Student: The target is TsaE, a tRNA threonylcarbamoyladenosine biosynthesis protein from Verrucomicrobiota, with this sequence: MKLIQQWHAADSAATEQCGEEVARMLQGPMTIALLGEMGAGKTHWVKGFARALGYSGEVTSPTFALVQEYHGGRMPIFHFDLYRLQQAEEVLQLGWDDYCDQAGVMLVEWADLFPQLLPESRFVIKIEQENTGRKISLFQTTESSDPMS

The starting design is an 80-residue minibinder: MRRVSSFDEFLDALAELLGVDPADLERALSPDDVQPRTIYMFPNPNPDSPVEDVYATARRRYDRDGNVVGIDAELRPRRR

Folding the sequences together gives this model.
Amino acid sequence: MKLIQQWHAADSAATEQCGEEVARMLQGPMTIALLGEMGAGKTHWVKGFARALGYSGEVTSPTFALVQEYHGGRMPIFHFDLYRLQQAEEVLQLGWDDYCDQAGVMLVEWADLFPQLLPESRFVIKIEQENTGRKISLFQTTESSDPMS
Amino acid sequence: MRRVSSFDEFLDALAELLGVDPADLERALSPDDVQPRTIYMFPNPNPDSPVEDVYATARRRYDRDGNVVGIDAELRPRRR
Repeated sequence: MKLIQQWHAADSAATEQCGEEVARMLQGPMTIALLGEMGAGKTHWVKGFARALGYSGEVTSPTFALVQEYHGGRMPIFHFDLYRLQQAEEVLQLGWDDYCDQAGVMLVEWADLFPQLLPESRFVIKIEQENTGRKISLFQTTESSDPMS
Repeated sequence: MRRVSSFDEFLDALAELLGVDPADLERALSPDDVQPRTIYMFPNPNPDSPVEDVYATARRRYDRDGNVVGIDAELRPRRR
């Protein structure tokens, strides 16, 4: 994994702005692993990300939601939360492969629970608590062309 | 599979399938959380129930002006 960029976010508005900046970097469909402990600011990051892609609805983090689809922006966003799943087969039964084949952004919370399902070429966002605010890091797992990765 | 066409019906059907009080679900679920489409999985806390969990797909319904006027959902219980 290669560090691409790092932010220090003093508050939730800054966390949202970080999501906006990453959305502006996108050239096309992408899988983004969104890592961070519960309460780290992932929902705020998604709010900024979705808004910059043109999604005008609400972004929330409801208990029991496994997949939320956001439509109406430049690309659909398929927002997964894998926290409650125990086996990779459960992820596959949600239609994971069908989502991977669509031209959109797969935003995957708790993606490190099932690393074998993630495409080799992906972004990784890591949100960490600091003494003040949050540290947000963007990594890319490979710079190779898609056929090689 | 059960199909419902309102949030109140969704709560009632879910509570029936899980064997819980609908009021308990109201604290965890809001119609405002239903995106254009959401897939849920509700684990059944009762190990003696024949229902292991309930998968549900819920969708917002819109009027011609783009206002949310309800939800449609399908519930699929999974047996142990």

Where do they meet?

Tutor: The binder's second strand pairs with the target strand running from Leu66 to Tyr70, and its side chains gather around Phe64 in the adjoining target loop. Binder Asp33 and Gln35 hydrogen-bond near target Glu58 and Thr60, while binder Arg37 forms a salt bridge with target Glu69. All structures and binding effects here are computed predictions, not laboratory results.

Student: What does p.Leu29Val do to the binder?

Tutor: It is predicted to stabilize the complex. Leu29, in a loop, only grazes target Thr63 and Phe64, and the smaller valine makes no lasting contact, so the interface doesn't explain the gain. This design becomes the reference.

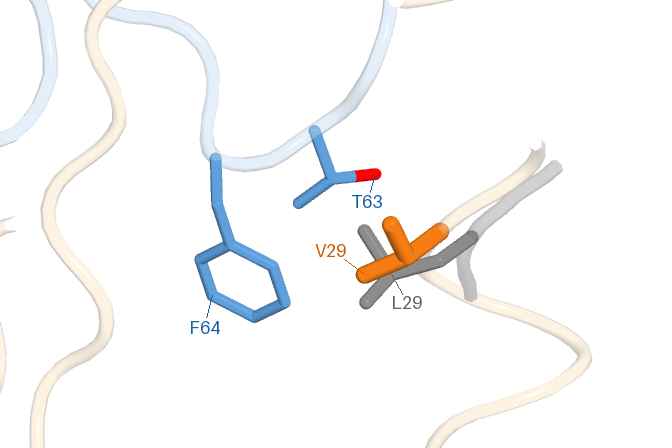
The p.Leu29Val site beside target Thr63 and Phe64, with the old side chain gray, the new one orange and target residues blue. These views use one predicted model apiece and draw its polar contacts as dashes; the text counts only contacts that most of the models share.

Student: What about p.Gln35Pro with p.Met41Phe?

Tutor: The pair is predicted to destabilize the complex severely, leaving no reliable binding arrangement. In the reference, loop residue Gln35 hydrogen-bonds to target Tyr55 and the Glu58 backbone, which proline's side chain cannot do. Met41, on the pairing strand, lies against target Leu66 and Arg84. Either mutation could be responsible, and neither is kept.

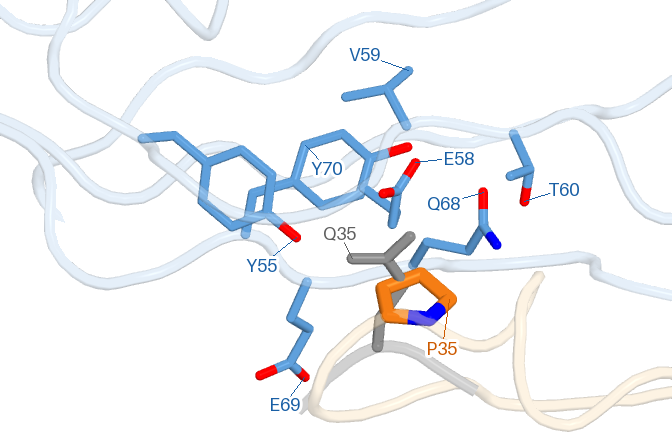
The p.Gln35Pro site with target Tyr55, Glu58, Gln68 and Tyr70.

Student: And p.Leu75Ile, in the fourth strand?

Tutor: Predicted stability is essentially unchanged. Neither isomer makes sustained contact with the target, so the reference keeps leucine.

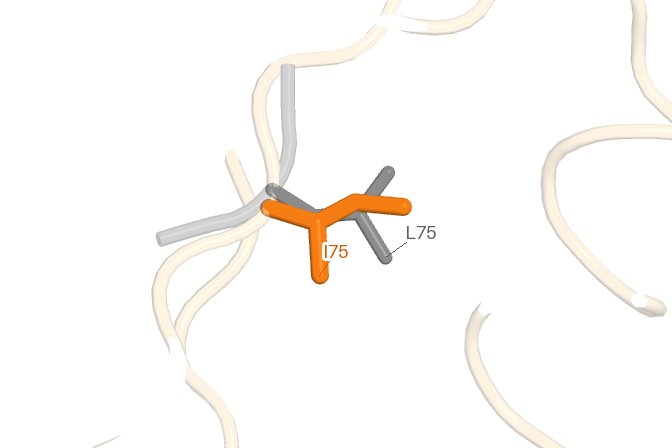
The p.Leu75Ile site, with no target residue close enough to draw.

Student: Suppose p.Met41Phe comes with p.Asp24Glu instead.

Tutor: That design is predicted to destabilize the complex greatly and is dropped. Position 24, in the second helix, stays clear of the target with either acid. Phe41 keeps the backbone hydrogen bond to target Phe64 and the contact with Leu66, but loses Arg84. A rigid ring may fit worse than flexible methionine, though this design doesn't isolate it.

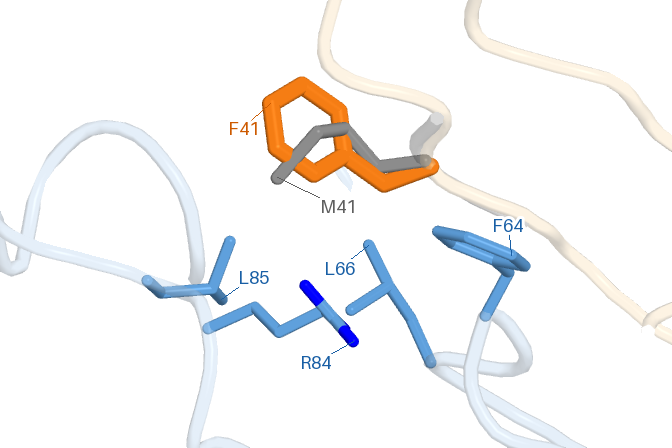
The p.Met41Phe site with target Phe64, Leu66, Arg84 and Leu85.

Student: How does p.Tyr40Asn with p.Met41Leu fare?

Tutor: A large destabilization is predicted, with no dependable placement of the binder, so the reference stands. Tyr40 rests its ring on target Phe64 and Ala65, and small, polar asparagine offers much less surface. Leucine also puts a branch into methionine's slim chain. Both may contribute.

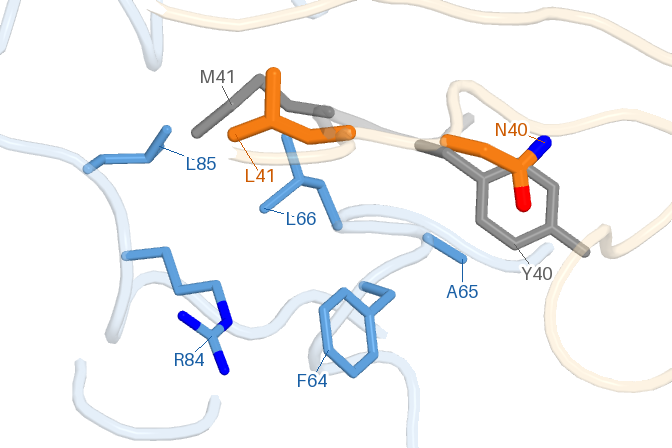
The p.Tyr40Asn and p.Met41Leu sites with target Phe64, Ala65, Leu66 and Arg84.

Student: And p.Tyr40Phe with p.Met41Gln?

Tutor: Together they are predicted to stabilize the complex. Phe40 covers target Phe64 and Ala65 as tyrosine does. Gln41 preserves the backbone bond to Phe64 and the contact with Leu66, and it hydrogen-bonds to target Arg84, which methionine merely touches. An amide oxygen suits arginine's donors, making that a plausible source of the gain, although the mutations aren't separated. Both enter the reference.

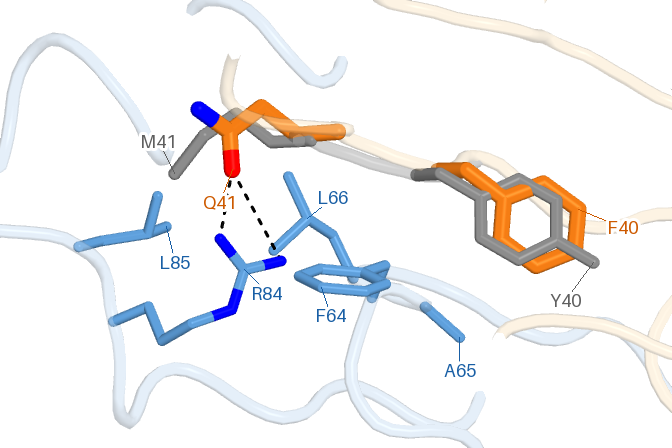
The p.Met41Gln and p.Tyr40Phe sites with target Phe64, Ala65, Leu66 and Arg84.

Student: What happens with p.Gln35Phe and p.Pro36Ser?

Tutor: The prediction is a destabilized complex, so neither stays. Phe35 lies against target Glu58, Gln68 and Tyr70 but cannot make glutamine's hydrogen bonds. Pro36, at the start of the pairing strand, touches target Tyr55, Tyr70 and His71, whereas serine reaches only His71. Binder Asp33 also loses its backbone bond to target Gln68, and binder Thr38 its contact with Ala65, suggesting a looser fit along this stretch.

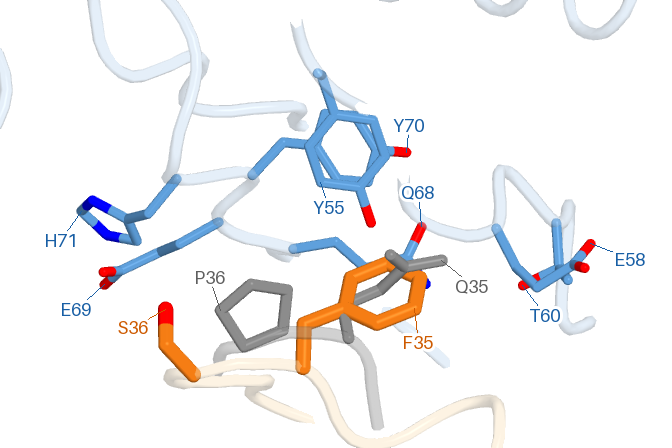
The p.Gln35Phe and p.Pro36Ser sites with target Tyr55, Glu58, Gln68, Tyr70 and His71.

Student: What does p.Gln41Ile do?

Tutor: It is predicted to destabilize the complex sharply. Isoleucine still touches target Leu66 and Arg84, but its side chain cannot hydrogen-bond. Elsewhere, binder Asp33 loses its bond to target Thr60, and binder Asp32 approaches the like-charged target Glu58. A salt bridge gained between binder Arg78 and target Glu90 apparently doesn't compensate. Gln41 stays.

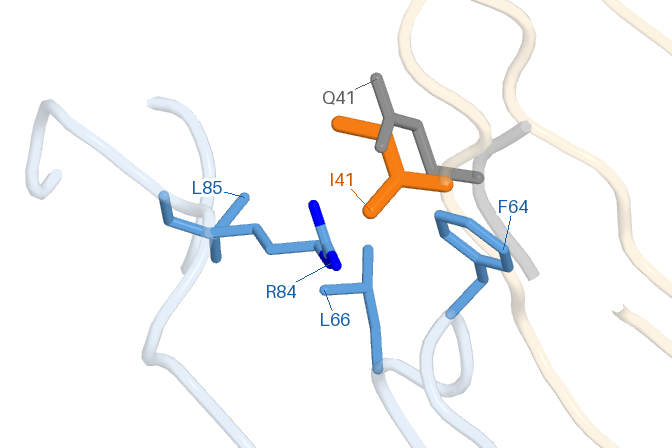
The p.Gln41Ile site with target Phe64, Leu66, Arg84 and Leu85.

Student: And p.Phe42Lys, further along that strand?

Tutor: This mutation is predicted to destabilize the complex heavily, and the binder has no well-defined position. Phe42 sits against target Phe64, and a flexible, charged chain is probably a poor substitute for a ring there. The reference is unchanged.

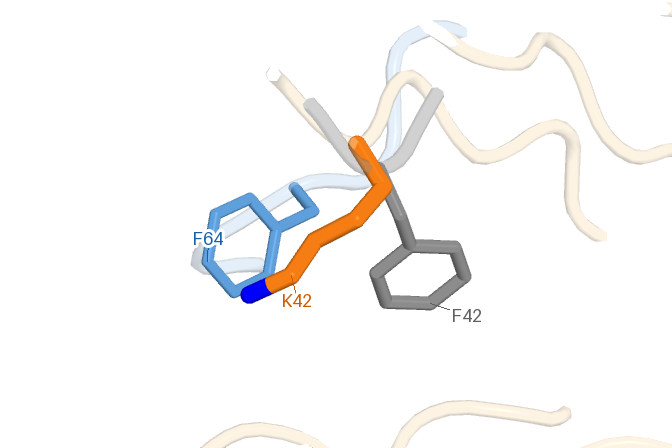
The p.Phe42Lys site with target Phe64.

Student: What about p.Pro36Tyr?

Tutor: It is predicted to stabilize the complex strongly and joins the reference. Tyrosine gives up proline's contacts with target Tyr55 and Tyr70, keeps His71, and gains a backbone hydrogen bond with target Glu69. Proline lacks a backbone NH, so replacing it can extend the strand pairing, and the ring may also sit well against histidine.

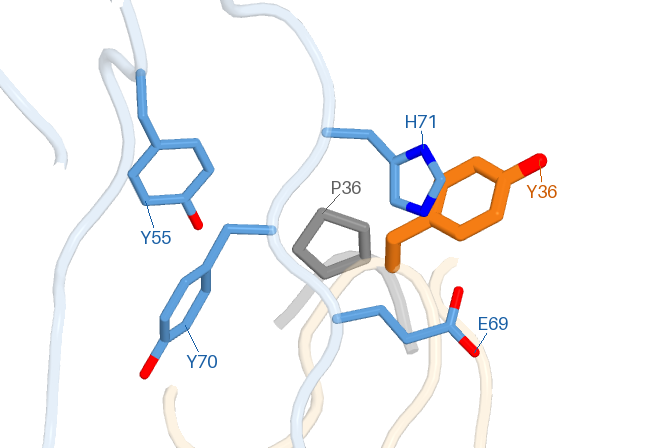
The p.Pro36Tyr site with target Tyr55, Glu69, Tyr70 and His71.

Student: What does p.Tyr55Val do, in the binder's own third strand?

Tutor: Predicted stability hardly moves. The shorter valine loses tyrosine's contact with target Leu66, and binder Gln41 loses its side-chain and backbone hydrogen bonds to target Arg84. The contacts don't explain why this costs so little, and they caution against treating the Arg84 bonds as essential. The reference keeps tyrosine.

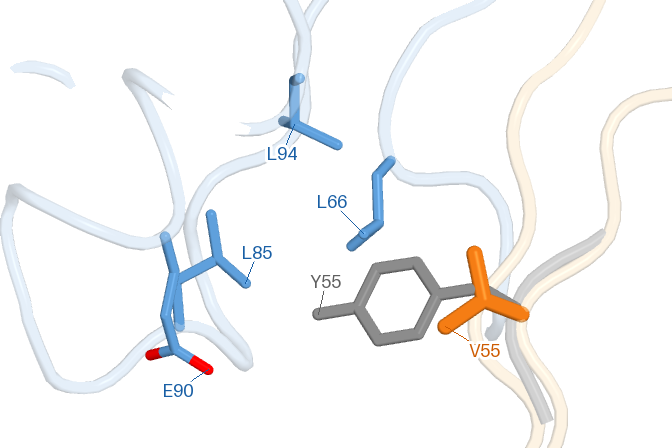
The binder's p.Tyr55Val site with target Leu66, Leu85, Glu90 and Leu94.

Student: And p.Tyr36Lys?

Tutor: Lysine is predicted to destabilize the complex, so Tyr36 remains. It retains both the backbone bond to target Glu69 and the contact with His71. The backbone bond therefore seems to be only part of tyrosine's advantage, and a flat ring may suit histidine better than a mobile, charged chain.

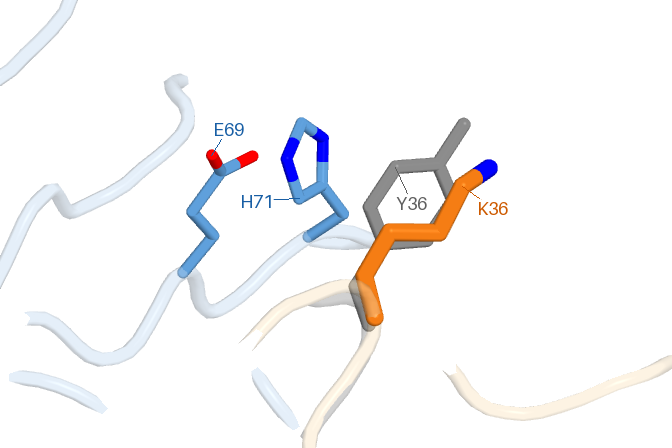
The p.Tyr36Lys site with target Glu69 and His71.

Student: How about p.Phe42Asn?

Tutor: A major destabilization is predicted, with no trustworthy arrangement of the two chains, and Phe42 stays. Neutral asparagine fares badly just as lysine does, which points to the lost nonpolar ring against target Phe64 more than to charge.

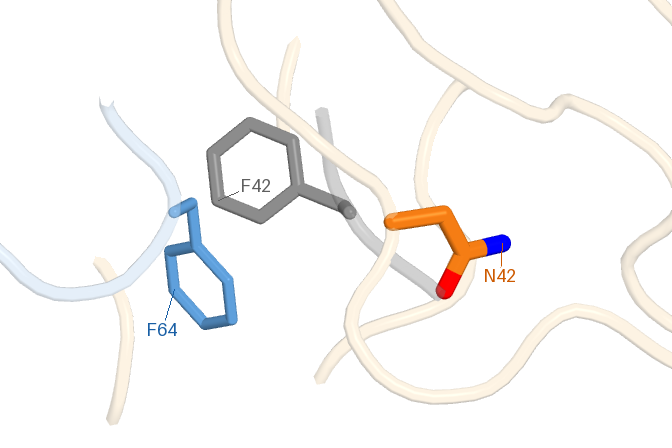
The p.Phe42Asn site with target Phe64.

Student: What comes of p.Gln41Tyr?

Tutor: It is predicted to destabilize the complex and isn't adopted. Tyrosine holds the backbone bond to target Phe64 and still touches Leu66, but the bonds to Arg84 disappear. Its hydroxyl rides on a bulky ring, which presumably cannot adjust to the site as glutamine can.

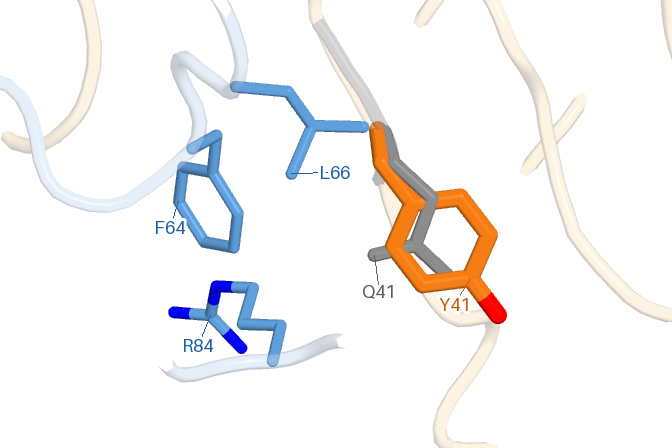
The p.Gln41Tyr site with target Phe64, Leu66 and Arg84.

Student: And p.Phe40Ile?

Tutor: The complex is destabilized in the prediction, so Phe40 stays. Isoleucine touches target Phe64 but no longer Ala65, and binder Ala28 loses its own contact with Phe64. Being hydrophobic seems insufficient here, and the breadth of a ring probably matters.

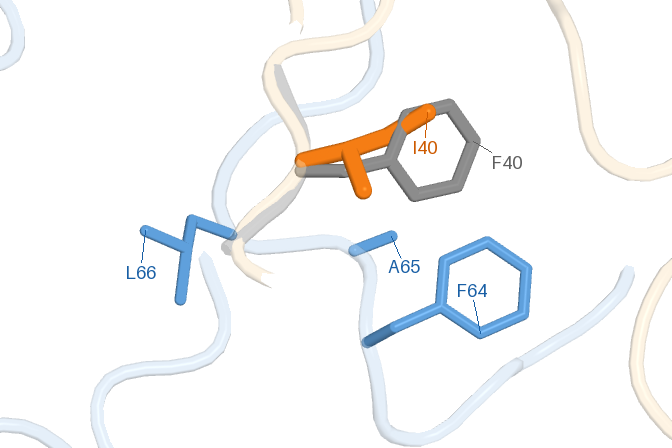
The p.Phe40Ile site with target Phe64, Ala65 and Leu66.

Student: What about p.Ala28Gln with p.Phe40Tyr?

Tutor: The predicted effect is about neutral, and the reference stands. Gln28, in the second helix, touches target Phe64 as alanine does, and Tyr40 covers Phe64 and Ala65. Unless the effects cancel, either ring serves at position 40, which hints that Gln41 supplies the earlier paired gain.

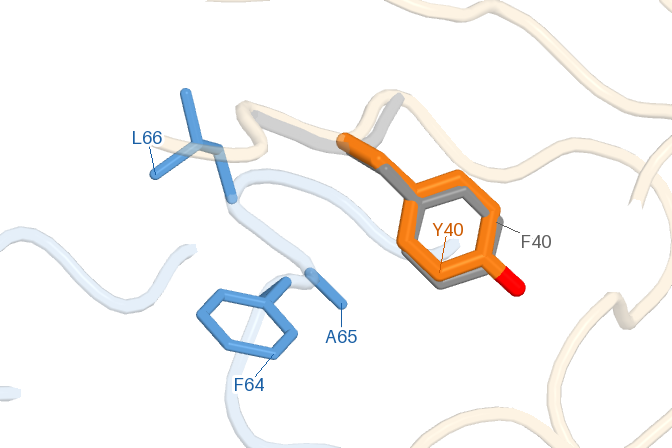
The p.Phe40Tyr site with target Phe64, Ala65 and Leu66.

Student: And p.Tyr36Gln with p.Gln41Arg?

Tutor: These are predicted to destabilize the complex substantially, and both are discarded. Gln36 touches target His71 but lacks the backbone bond to Glu69. Arg41 loses the bonds to target Arg84 and brings a like charge to its neighborhood. Binder Tyr55 also parts from target Leu66. The two mutations' shares can't be separated.

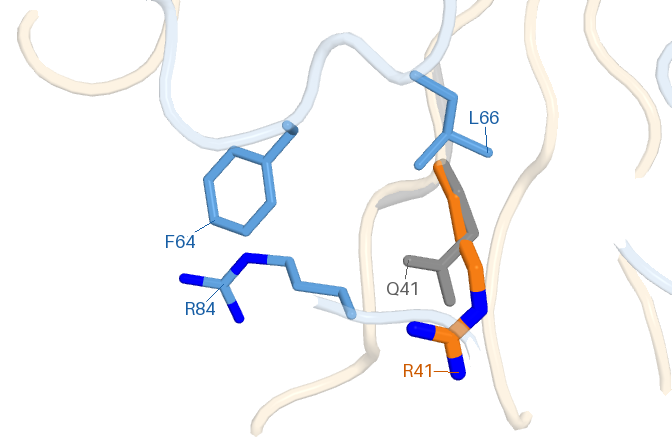
The p.Gln41Arg site with target Phe64, Leu66 and Arg84.

Student: What do p.Ala28Ser and p.Asp32Gly do?

Tutor: They leave predicted stability much as it is and aren't carried forward. Serine maintains the contact with target Phe64, and loop position 32 only brushes target Thr60 with either residue. Both positions appear tolerant.

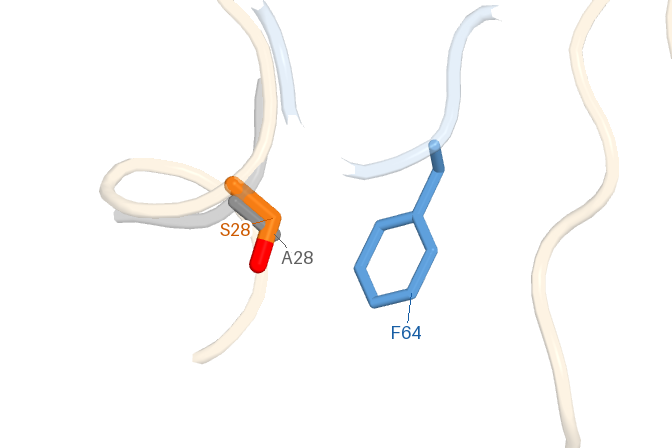
The p.Ala28Ser site with target Phe64.

Student: And p.Gln41Pro?

Tutor: Proline is predicted to destabilize the complex drastically, with no credible binding mode, so Gln41 stays. Glutamine's backbone bonds to target Phe64, and its side chain reaches Arg84. Proline has neither a backbone NH nor an amide side chain, and its ring probably distorts the strand.

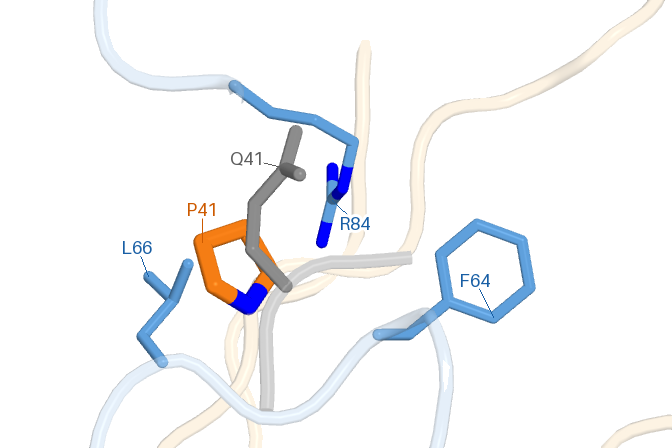
The p.Gln41Pro variant laid onto the earlier design's pose, with target Phe64, Leu66 and Arg84.

Student: Which design is best overall?

Tutor: The one carrying p.Leu29Val, p.Pro36Tyr, p.Tyr40Phe and p.Met41Gln. It is predicted to stabilize the complex greatly relative to the start, and its interface is modelled with confidence: MRRVSSFDEFLDALAELLGVDPADLERAVSPDDVQYRTIFQFPNPNPDSPVEDVYATARRRYDRDGNVVGIDAELRPRRR

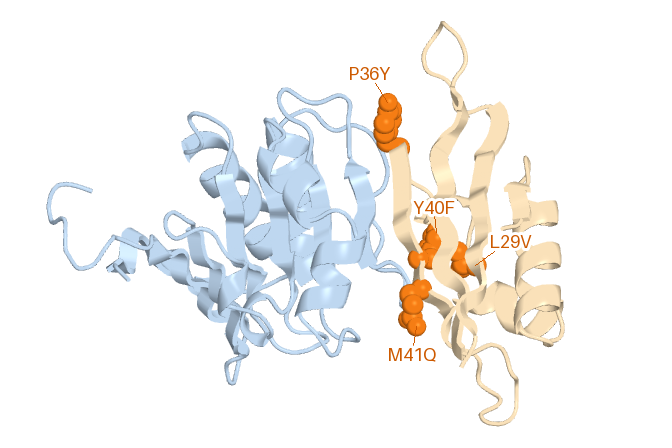
The whole final complex, with the target pale blue, the binder pale orange and side chains that differ from the start as orange spheres.

Student: So what does this target want from a binder?

Tutor: The predictions favor a strand, binder positions 36 to 41, whose backbone pairs with the target from Phe64 to Glu69. They favor tyrosine at 36 beside target His71, phenylalanine or tyrosine at 40, and phenylalanine at 42, these last two against target Phe64. Position 41 seems to need a slim, uncharged, flexible chain between target Leu66 and Arg84, with glutamine in the best design.

Binder Gln35 supplies hydrogen bonds, though it never changes alone. Binder Asp33, Arg37, Thr38, Ile39 and Pro43 also carry contacts but are untested. Positions 24 and 29 make little or no contact, and 28, 32, 55 and 75 appear to tolerate the substitutions tried.

The predictions disfavor proline at 36 or 41, lysine at 36, isoleucine at 40, polar replacements at 42, and branched or aromatic side chains at 41. A positive charge facing target Arg84 is probably best avoided too.